# Fitting a Minibinder to the Helical Face of Cmr5

The binder covers a mostly helical surface of Cmr5, a protein associated with type III-B CRISPR systems. Stretches from near both ends of the target chain meet here, placing aromatic rings and a methionine among arginines and glutamates.

The target sequence: MSTKETLITKLENGRAEFAYKCAEEAIKRLNEKRKKEYRSYTRKIPMMVLSNGLGQTLVFIKAKSNDGNVYELIYDQITRYFKESYAPSRVKMPSNENELIKWVISCDSTTYRYITQDLLAFLNWLRRFAEGMIEPEEGGQE

The starting design, a helical minibinder of 84 residues: SAEEEALKLYMAYAEKLKKKYGRDRFKNIFLKAAYAEDNGVETIAKSVPEEDKKTYYALYLMLASLSGKGFVKLFKKARRLFQQ

In silico complex, binder last:
């Protein structure tokens, strides 16, 4: 299969497309129990950012990250959203920085607010696609 | 509600599109329409084949008219069609 459409792929670089690909990644990598957790956590994390702030939320996710679990995947996806050159984030993590939390706490208040707004926009798309792609737990919220 | 009635029509339209275009072409058009709310309808349109643009714009208008919950419902339907 020849995929010579590199120009088309470059023209589609946006939050929604990146989020769709992240949700697809979750479905490919996670078992059924962890897929359900991913769906649930992508709904909860934006609420945590709004209520507790960006920094506290990232520290919580990192602290919960372990053994290839859902928190680890989400933390990695957020890091890639801000770090990779093809990712659609409006604010970029420096190429020489390897830890998302360290970057965020080093930023001035104006940049911190932009990062927060940018992340929330991405997470809203991620939640929509995860909710649409993954069935809720039985008796869970739709 | 008005949104629920609209969703029934939009889901039926998605079924017709999948039958008309087949799985892969329908998926491509639908996803581009879904991304258009974020990237801008004319920006995404540049990557849509001319023969698909009418359908792309129709799907964009349907998706853009929906609440967040409505969007998810239509997307769920479309995804089932992608997998058939």
């Amino acid at each position: 299969m020849s995929t010579k459409e590199t120009l088309i792929t470059k023209l589609e670089n946006g939050r929604a497309e990146f989020a769709y690909k992240c949700a697809e990644e979750a479905i490919k990598r996670l078992n059924e129990k962890r897929k359900k957790e991913y769906r649930s956590y992508t709904r909860k994390i934006p609420m945590m950012v709004l209520s507790n702030g960006l920094g506290q939320t990232l520290v919580f996710i990192k602290a919960k990250s372990n053994d290839g679990n859902v928190y680890e995947l989400i933390y990695d996806q957020i890091t890639r959203y801000f770090k990779e050159s093809y990712a659609p984030s409006r604010v970029k993590m420096p190429s020489n920085e390897n830890e998302l939390i360290k970057w965020v706490i080093s930023c001035d208040s104006t940049t911190y607010r932009y990062i927060t707004q940018d992340l929330l926009a991405f997470l809203n798309w991620l939640r929509r696609f995860a909710e649409g792609m993954i069935e809720p737990e039985e008796g869970g919220q739709e | 509600s008005a949104e629920e009635e609209a969703l029934k029509l939009y889901m039926a339209y998605a079924e017709k599109l999948k039958k008309k275009y087949g799985r892969d072409r329908f998926k491509n058009i639908f996803l581009k329409a879904a991304y258009a709310e974020d990237n801008g309808v004319e920006t995404i349109a540049k990557s849509v084949p001319e023969e698909d643009k009418k359908t792309y714009y129709a799907l964009y208008l349907m998706l853009a008219s929906l609440s967040g919950k409505g969007f998810v419902k239509l997307f769920k339907k479309a995804r089932r069609l992608f997998q058939q």

All structures and binding changes here are computed rather than measured, reflecting how a structure prediction model rates each variant's interface. Each round makes one mutation in the running best, initially the starting design, and compares the two.

## Where binder helices 2 and 5 meet the target

Round 1. What happens with threonine in place of Lys76, on binder helix 5?

Prediction: The variant is expected to be a weaker binder. Lys76 rests against target Gly132, close to the like charge of target Arg39. Threonine removes that charge and touches target Met133 instead, but the binder shifts, gaining contacts near the target's N-terminus and losing some with target Tyr20, Trp125 and Arg128. Relieving an apparent repulsion may not be worth that rearrangement.

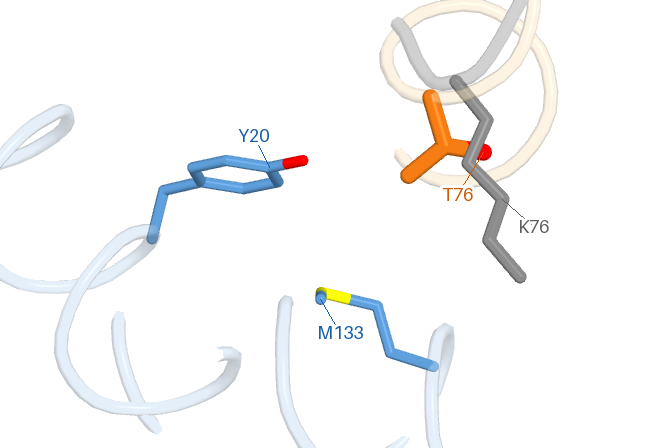
Threonine (orange) in place of Lys76 (gray), with target Tyr20 and Met133 (blue) and the old binder laid onto the new pose. Throughout, dashed lines are the polar contacts of just the one model drawn; a bond that most other predictions lack is treated as absent in the text.

Round 2. Farther along helix 5, what does aspartate in place of Arg79 do?

Prediction: A much weaker binder is expected. Arg79 lies against target Met133, whereas the aspartate variant cannot be placed reliably on the target. Aspartate is both shorter and opposite in charge, so lost reach, repulsion from the target's glutamates, or both could be responsible.

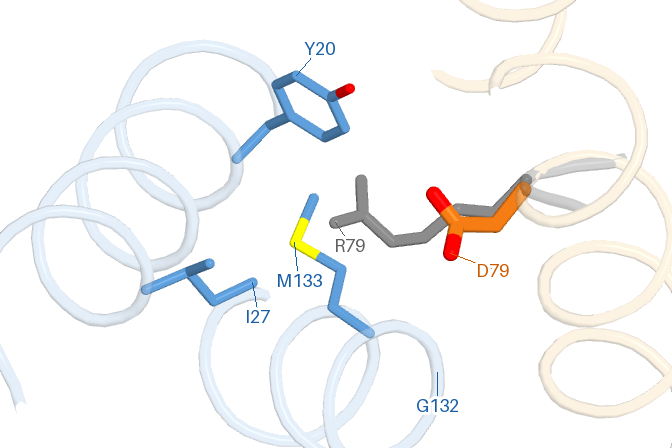
Aspartate in place of Arg79, overlaid on the earlier pose beside target Tyr20, Ile27, Gly132 and Met133.

Round 3. On binder helix 2, how does histidine in place of Tyr35 fare?

Prediction: This is expected to be a far weaker binder. Tyrosine spreads over target Ala16, Glu17 and Tyr20, and with histidine the model finds no dependable binding arrangement. The smaller, more polar ring probably cannot cover the same patch.

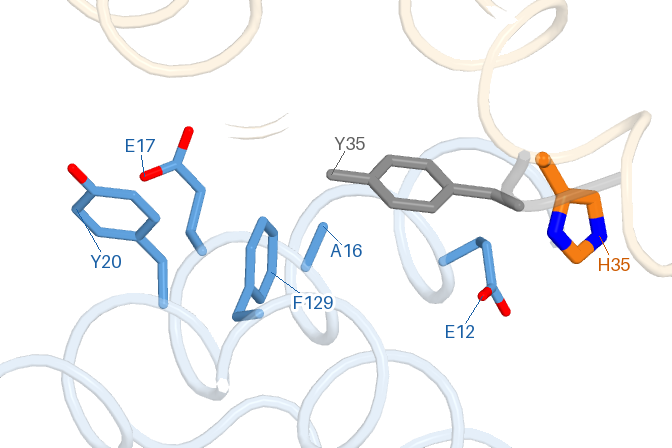
Histidine in place of Tyr35, with target Ala16, Glu17, Tyr20 and Phe129.

Round 4. What follows from arginine in place of Lys27, also on helix 2?

Prediction: We should expect a weaker binder. Lysine only grazes target Tyr20 and Glu24. Arginine forms a salt bridge with target Glu12, but with the binder docked differently. A new ion pair need not be a net gain when the rest of the interface moves.

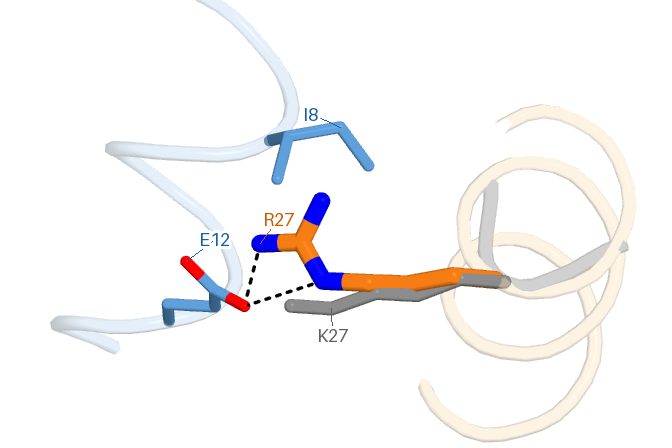
Arginine in place of Lys27, with target Ile8 and Glu12 and the old binder laid onto the new pose.

Round 5. Back on helix 5, what about histidine in place of Phe75?

Prediction: The mutation is expected to give a much weaker binder. Phenylalanine nestles among target Tyr20, Phe129, Gly132 and Met133, while the histidine variant's position is uncertain. This largely nonpolar site likely offers little to repay the cost of stripping water from histidine's nitrogens.

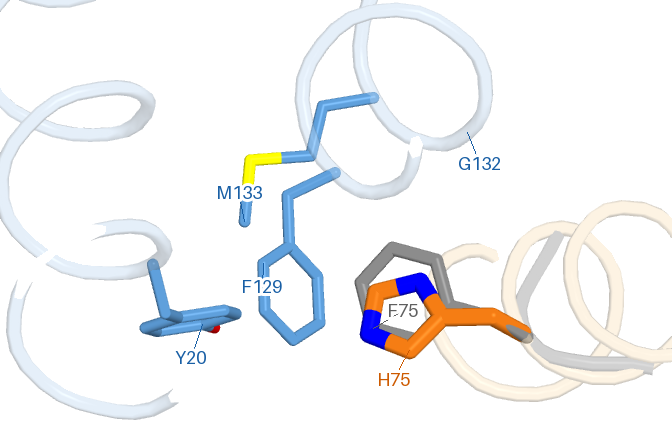
Histidine in place of Phe75, overlaid on the earlier pose with target Tyr20, Phe129, Gly132 and Met133.

## Around target Arg15, Trp125 and Arg128

Round 6. How does the binder respond to valine in place of Asp38, on helix 2?

Prediction: It is expected to become a far weaker binder. Aspartate sits against target Arg15 and Trp125, and valine leaves no trustworthy model of the complex. Both neighbours can donate hydrogen bonds, so the site plausibly suits a carboxylate better than a branched hydrocarbon.

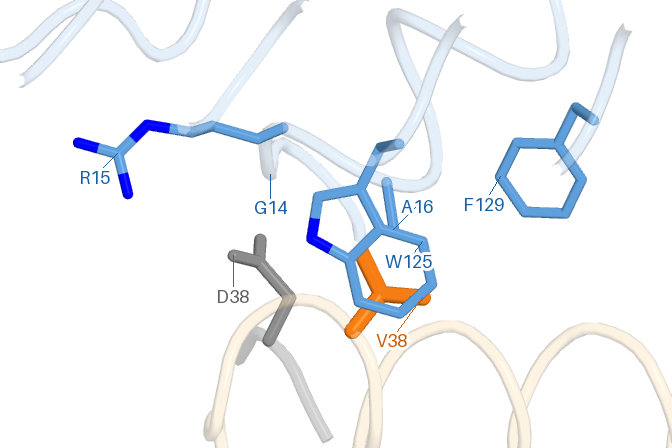
Valine in place of Asp38, overlaid on the earlier pose near target Arg15, Ala16 and Trp125.

Round 7. What comes of aspartate in place of Gly68, on helix 5?

Prediction: A much stronger binder is expected. Glycine, lacking a side chain, scarcely reaches target Arg128. Aspartate forms salt bridges with both target Arg127 and Arg128, apparently supplying a negative charge just where this basic pair can use it. The variant becomes the running best, and Asp68 is carried forward.

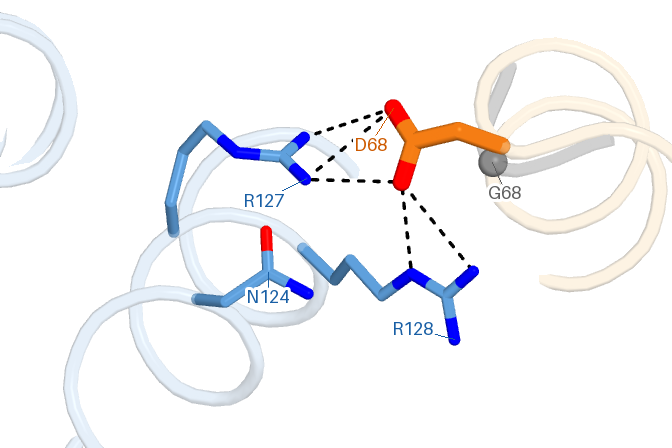
Aspartate in place of Gly68, with target Asn124, Arg127 and Arg128.

Round 8. Returning to helix 2, what does glutamine in place of Tyr35 do?

Prediction: This variant is expected to be a much weaker binder. Glutamine keeps contact with target Ala16 and Glu17, adds target Gly14, and hydrogen-bonds to the target backbone at Arg15 and Ala16. However, it loses tyrosine's contact with target Tyr20, and the binder shifts. Together with the histidine result, this suggests that a large aromatic surface matters more here than extra hydrogen bonds.

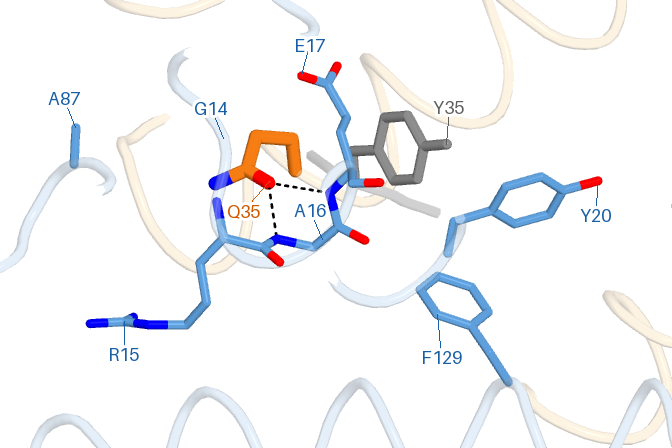
Glutamine in place of Tyr35, with target Gly14, Arg15, Ala16, Glu17 and Tyr20.

Round 9. What should we expect from lysine in place of Val72, on helix 5?

Prediction: The expected result is a far weaker binder. Valine fits against target Arg128 and Glu131. Lysine might in principle pair with that glutamate, yet no convincing docked arrangement emerges. A long, positive side chain may crowd the site or be repelled by the target's arginines.

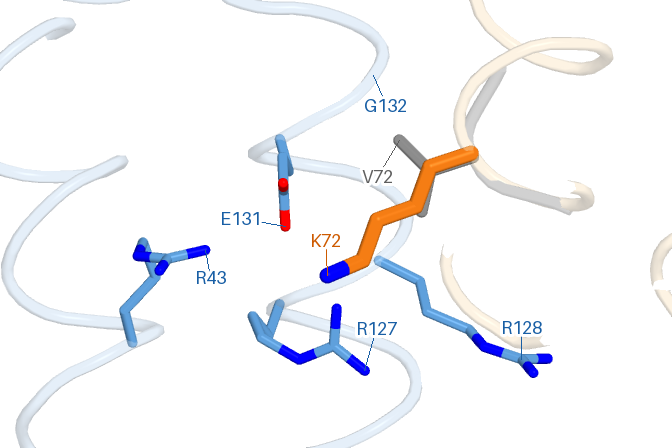
Lysine in place of Val72, overlaid on the earlier pose with target Arg43, Arg127, Arg128 and Glu131.

Round 10. How does glutamate in place of Asp38 fare on helix 2?

Prediction: It is expected to be about as strong a binder. In the running best, Asp38 touches target Arg15, Ala16 and Trp125, with a salt bridge to the arginine and a hydrogen bond to the tryptophan. Glutamate preserves all of this, and binder Lys76 gains a salt bridge to target Glu135 without evident benefit. Given the valine result, the carboxylate seems more important than its exact reach. Asp38 stays.

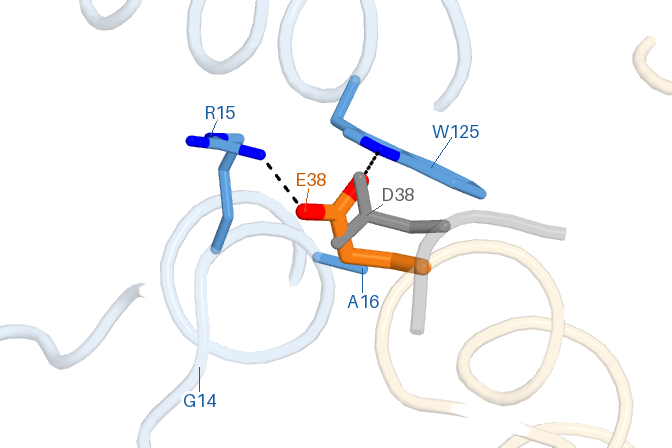
Glutamate in place of Asp38, with target Gly14, Arg15, Ala16 and Trp125.

Round 11. Next door, what happens with leucine in place of Glu37?

Prediction: The variant is expected to be a stronger binder. Leucine gives up glutamate's salt bridge to target Arg128 but stays against target Trp125. Elsewhere, binder Phe71 gains contact with target Phe129 and binder Arg79 pairs with target Glu24, while binder Asp38 loses touch with target Ala16. With binder Asp68 already engaging the arginine, a nonpolar partner for the tryptophan may be worth more than another acid. Leu37 joins Asp68 in the running best.

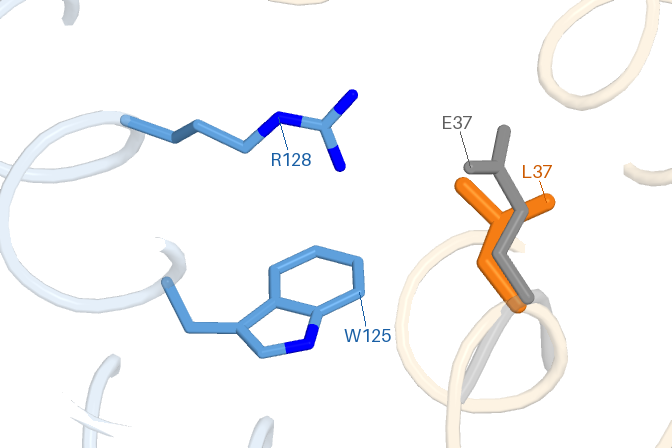
Leucine in place of Glu37, with target Trp125 and Arg128.

Round 12. And what about phenylalanine in place of Leu37?

Prediction: Here a weaker binder is expected. Both side chains lean on target Trp125, but with phenylalanine, binder Asp38 loses its hydrogen bond to that tryptophan and binder Phe71 parts from target Phe129. Although binder Arg79 gains a hydrogen bond to target Tyr20, the bulkier ring seems to disturb its neighbours' fit.

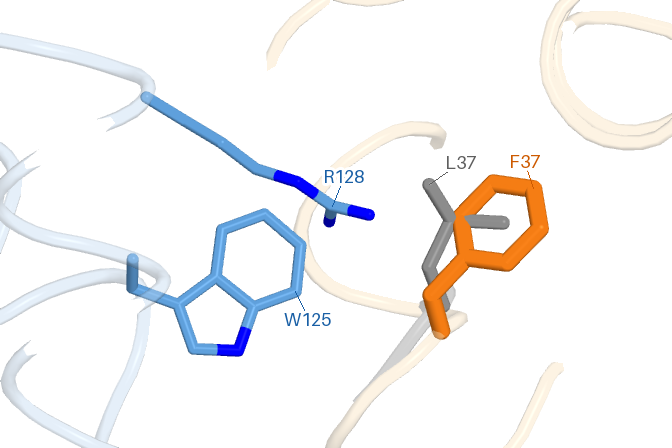
Phenylalanine in place of Leu37, with target Trp125 and Arg128.

Round 13. On helix 5, what follows from tryptophan in place of Asp68?

Prediction: This is expected to be a much weaker binder. The salt bridges to target Arg127 and Arg128 give way to packing against target Arg128 and Glu131. The binder also shifts, separating its Asp38, Val72 and Arg79 from their packing or pairing with target Arg15, Arg128 and Glu24, respectively. Bulk appears to be a poor substitute for charge here.

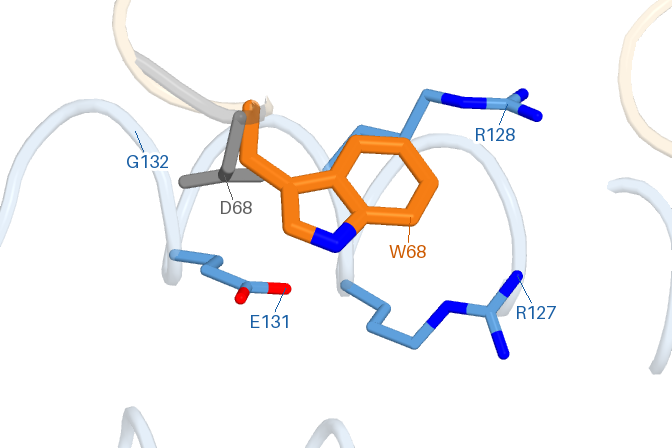
Tryptophan in place of Asp68, with target Arg127, Arg128 and Glu131 and the old binder laid onto the new pose.

Round 14. What does asparagine in place of Asp68 do?

Prediction: We should expect a weaker binder. Asparagine makes a hydrogen bond to target Arg128 where aspartate has salt bridges to both arginines. Since the two side chains are nearly the same size, the comparison points to the negative charge as aspartate's advantage.

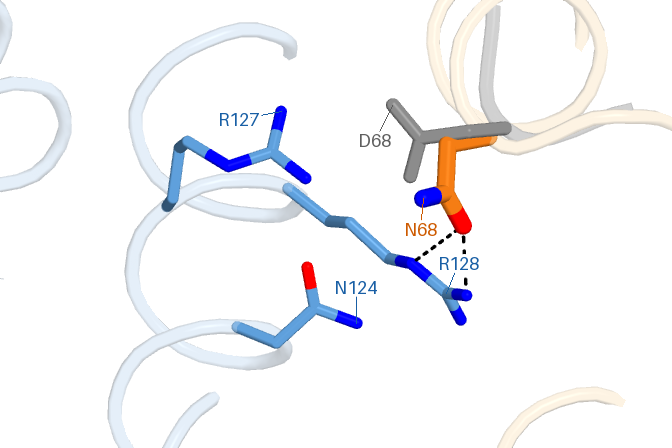
Asparagine in place of Asp68, with target Asn124, Arg127 and Arg128.

## The target's Phe129 patch and Leu11 edge

Round 15. How does methionine in place of Phe75 fare on helix 5?

Prediction: The mutation is expected to yield a weaker binder. Methionine retains contact with target Phe129, Gly132 and Met133 but misses target Tyr20. Binder Val72 comes away from target Arg128, and binder Asp38 trades packing against target Arg15 for target Ala16, hydrogen-bonding to the backbone of both. A flexible nonpolar chain seems to replace the phenyl ring only in part.

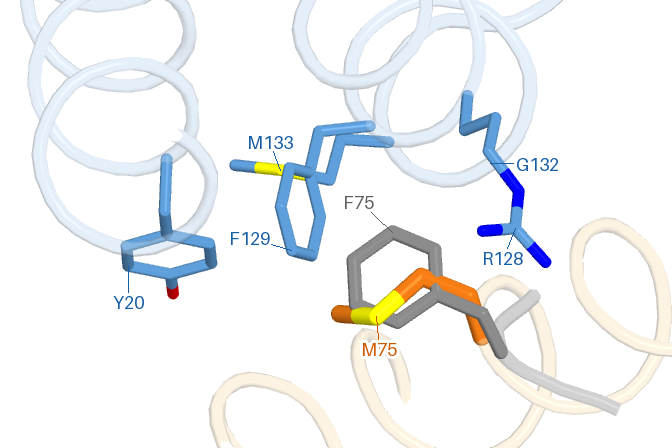
Methionine in place of Phe75, with target Tyr20, Phe129, Gly132 and Met133.

Round 16. On binder helix 3, what comes of methionine in place of Thr43?

Prediction: The variant is expected to be a binder of similar strength. Threonine rests on target Leu11, whereas methionine merely brushes target Glu12, and binder Arg79 adds a hydrogen bond to target Tyr20. These changes may offset one another, or this edge may contribute little. Thr43 stays.

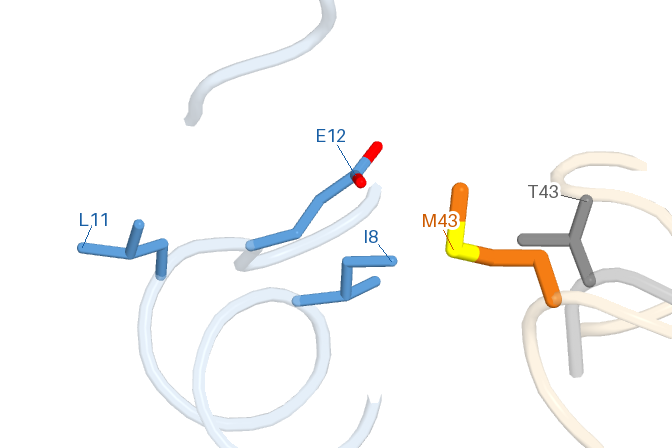
Methionine in place of Thr43, with target Ile8, Leu11 and Glu12.

## The whole interface

The overall best design comes from round 11, with leucine in place of Glu37 and aspartate in place of Gly68. It is expected to be a much stronger binder than the starting design, and its interface is modelled with confidence.

Its sequence: SAEEEALKLYMAYAEKLKKKYGRDRFKNIFLKAAYALDNGVETIAKSVPEEDKKTYYALYLMLASLSDKGFVKLFKKARRLFQQ

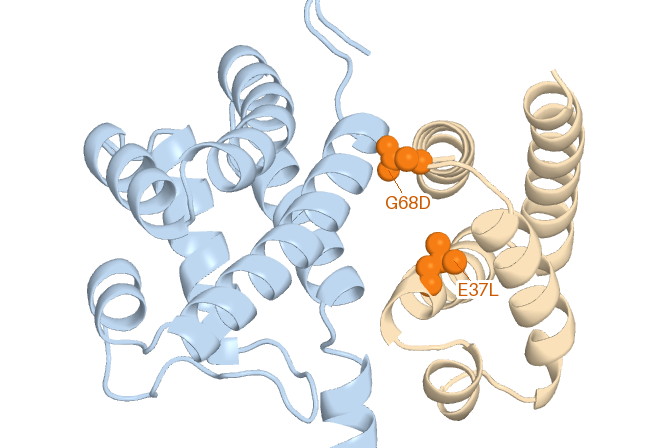
The final complex, with the target pale blue, the binder pale orange, and binder Leu37 and Asp68 as orange spheres.

So what does Cmr5 want from a binder? The predictions favor a nonpolar core with well-placed charges around it. Binder Tyr35 and Phe75 provide large aromatic rings that both reach target Tyr20, and compact Val72 sits against target Arg128 and Glu131. At binder position 37, leucine is preferred over glutamate or phenylalanine beside target Trp125. Binder Phe71 also lies in this core, though no round tests it.

For charge, the predictions favor aspartate at binder position 68, facing target Arg127 and Arg128, and either acid at binder position 38, facing target Arg15 and Trp125. They also favor keeping binder Lys27, Lys76 and Arg79, the last reaching target Met133 and Glu24.

They disfavor smaller polar replacements for the aromatic rings, loss of the carboxylate at binder position 38 or 68, lysine at 72 and charge reversal at 79. A new hydrogen bond or salt bridge does not by itself raise predicted binding strength, especially when existing packing is lost along the way.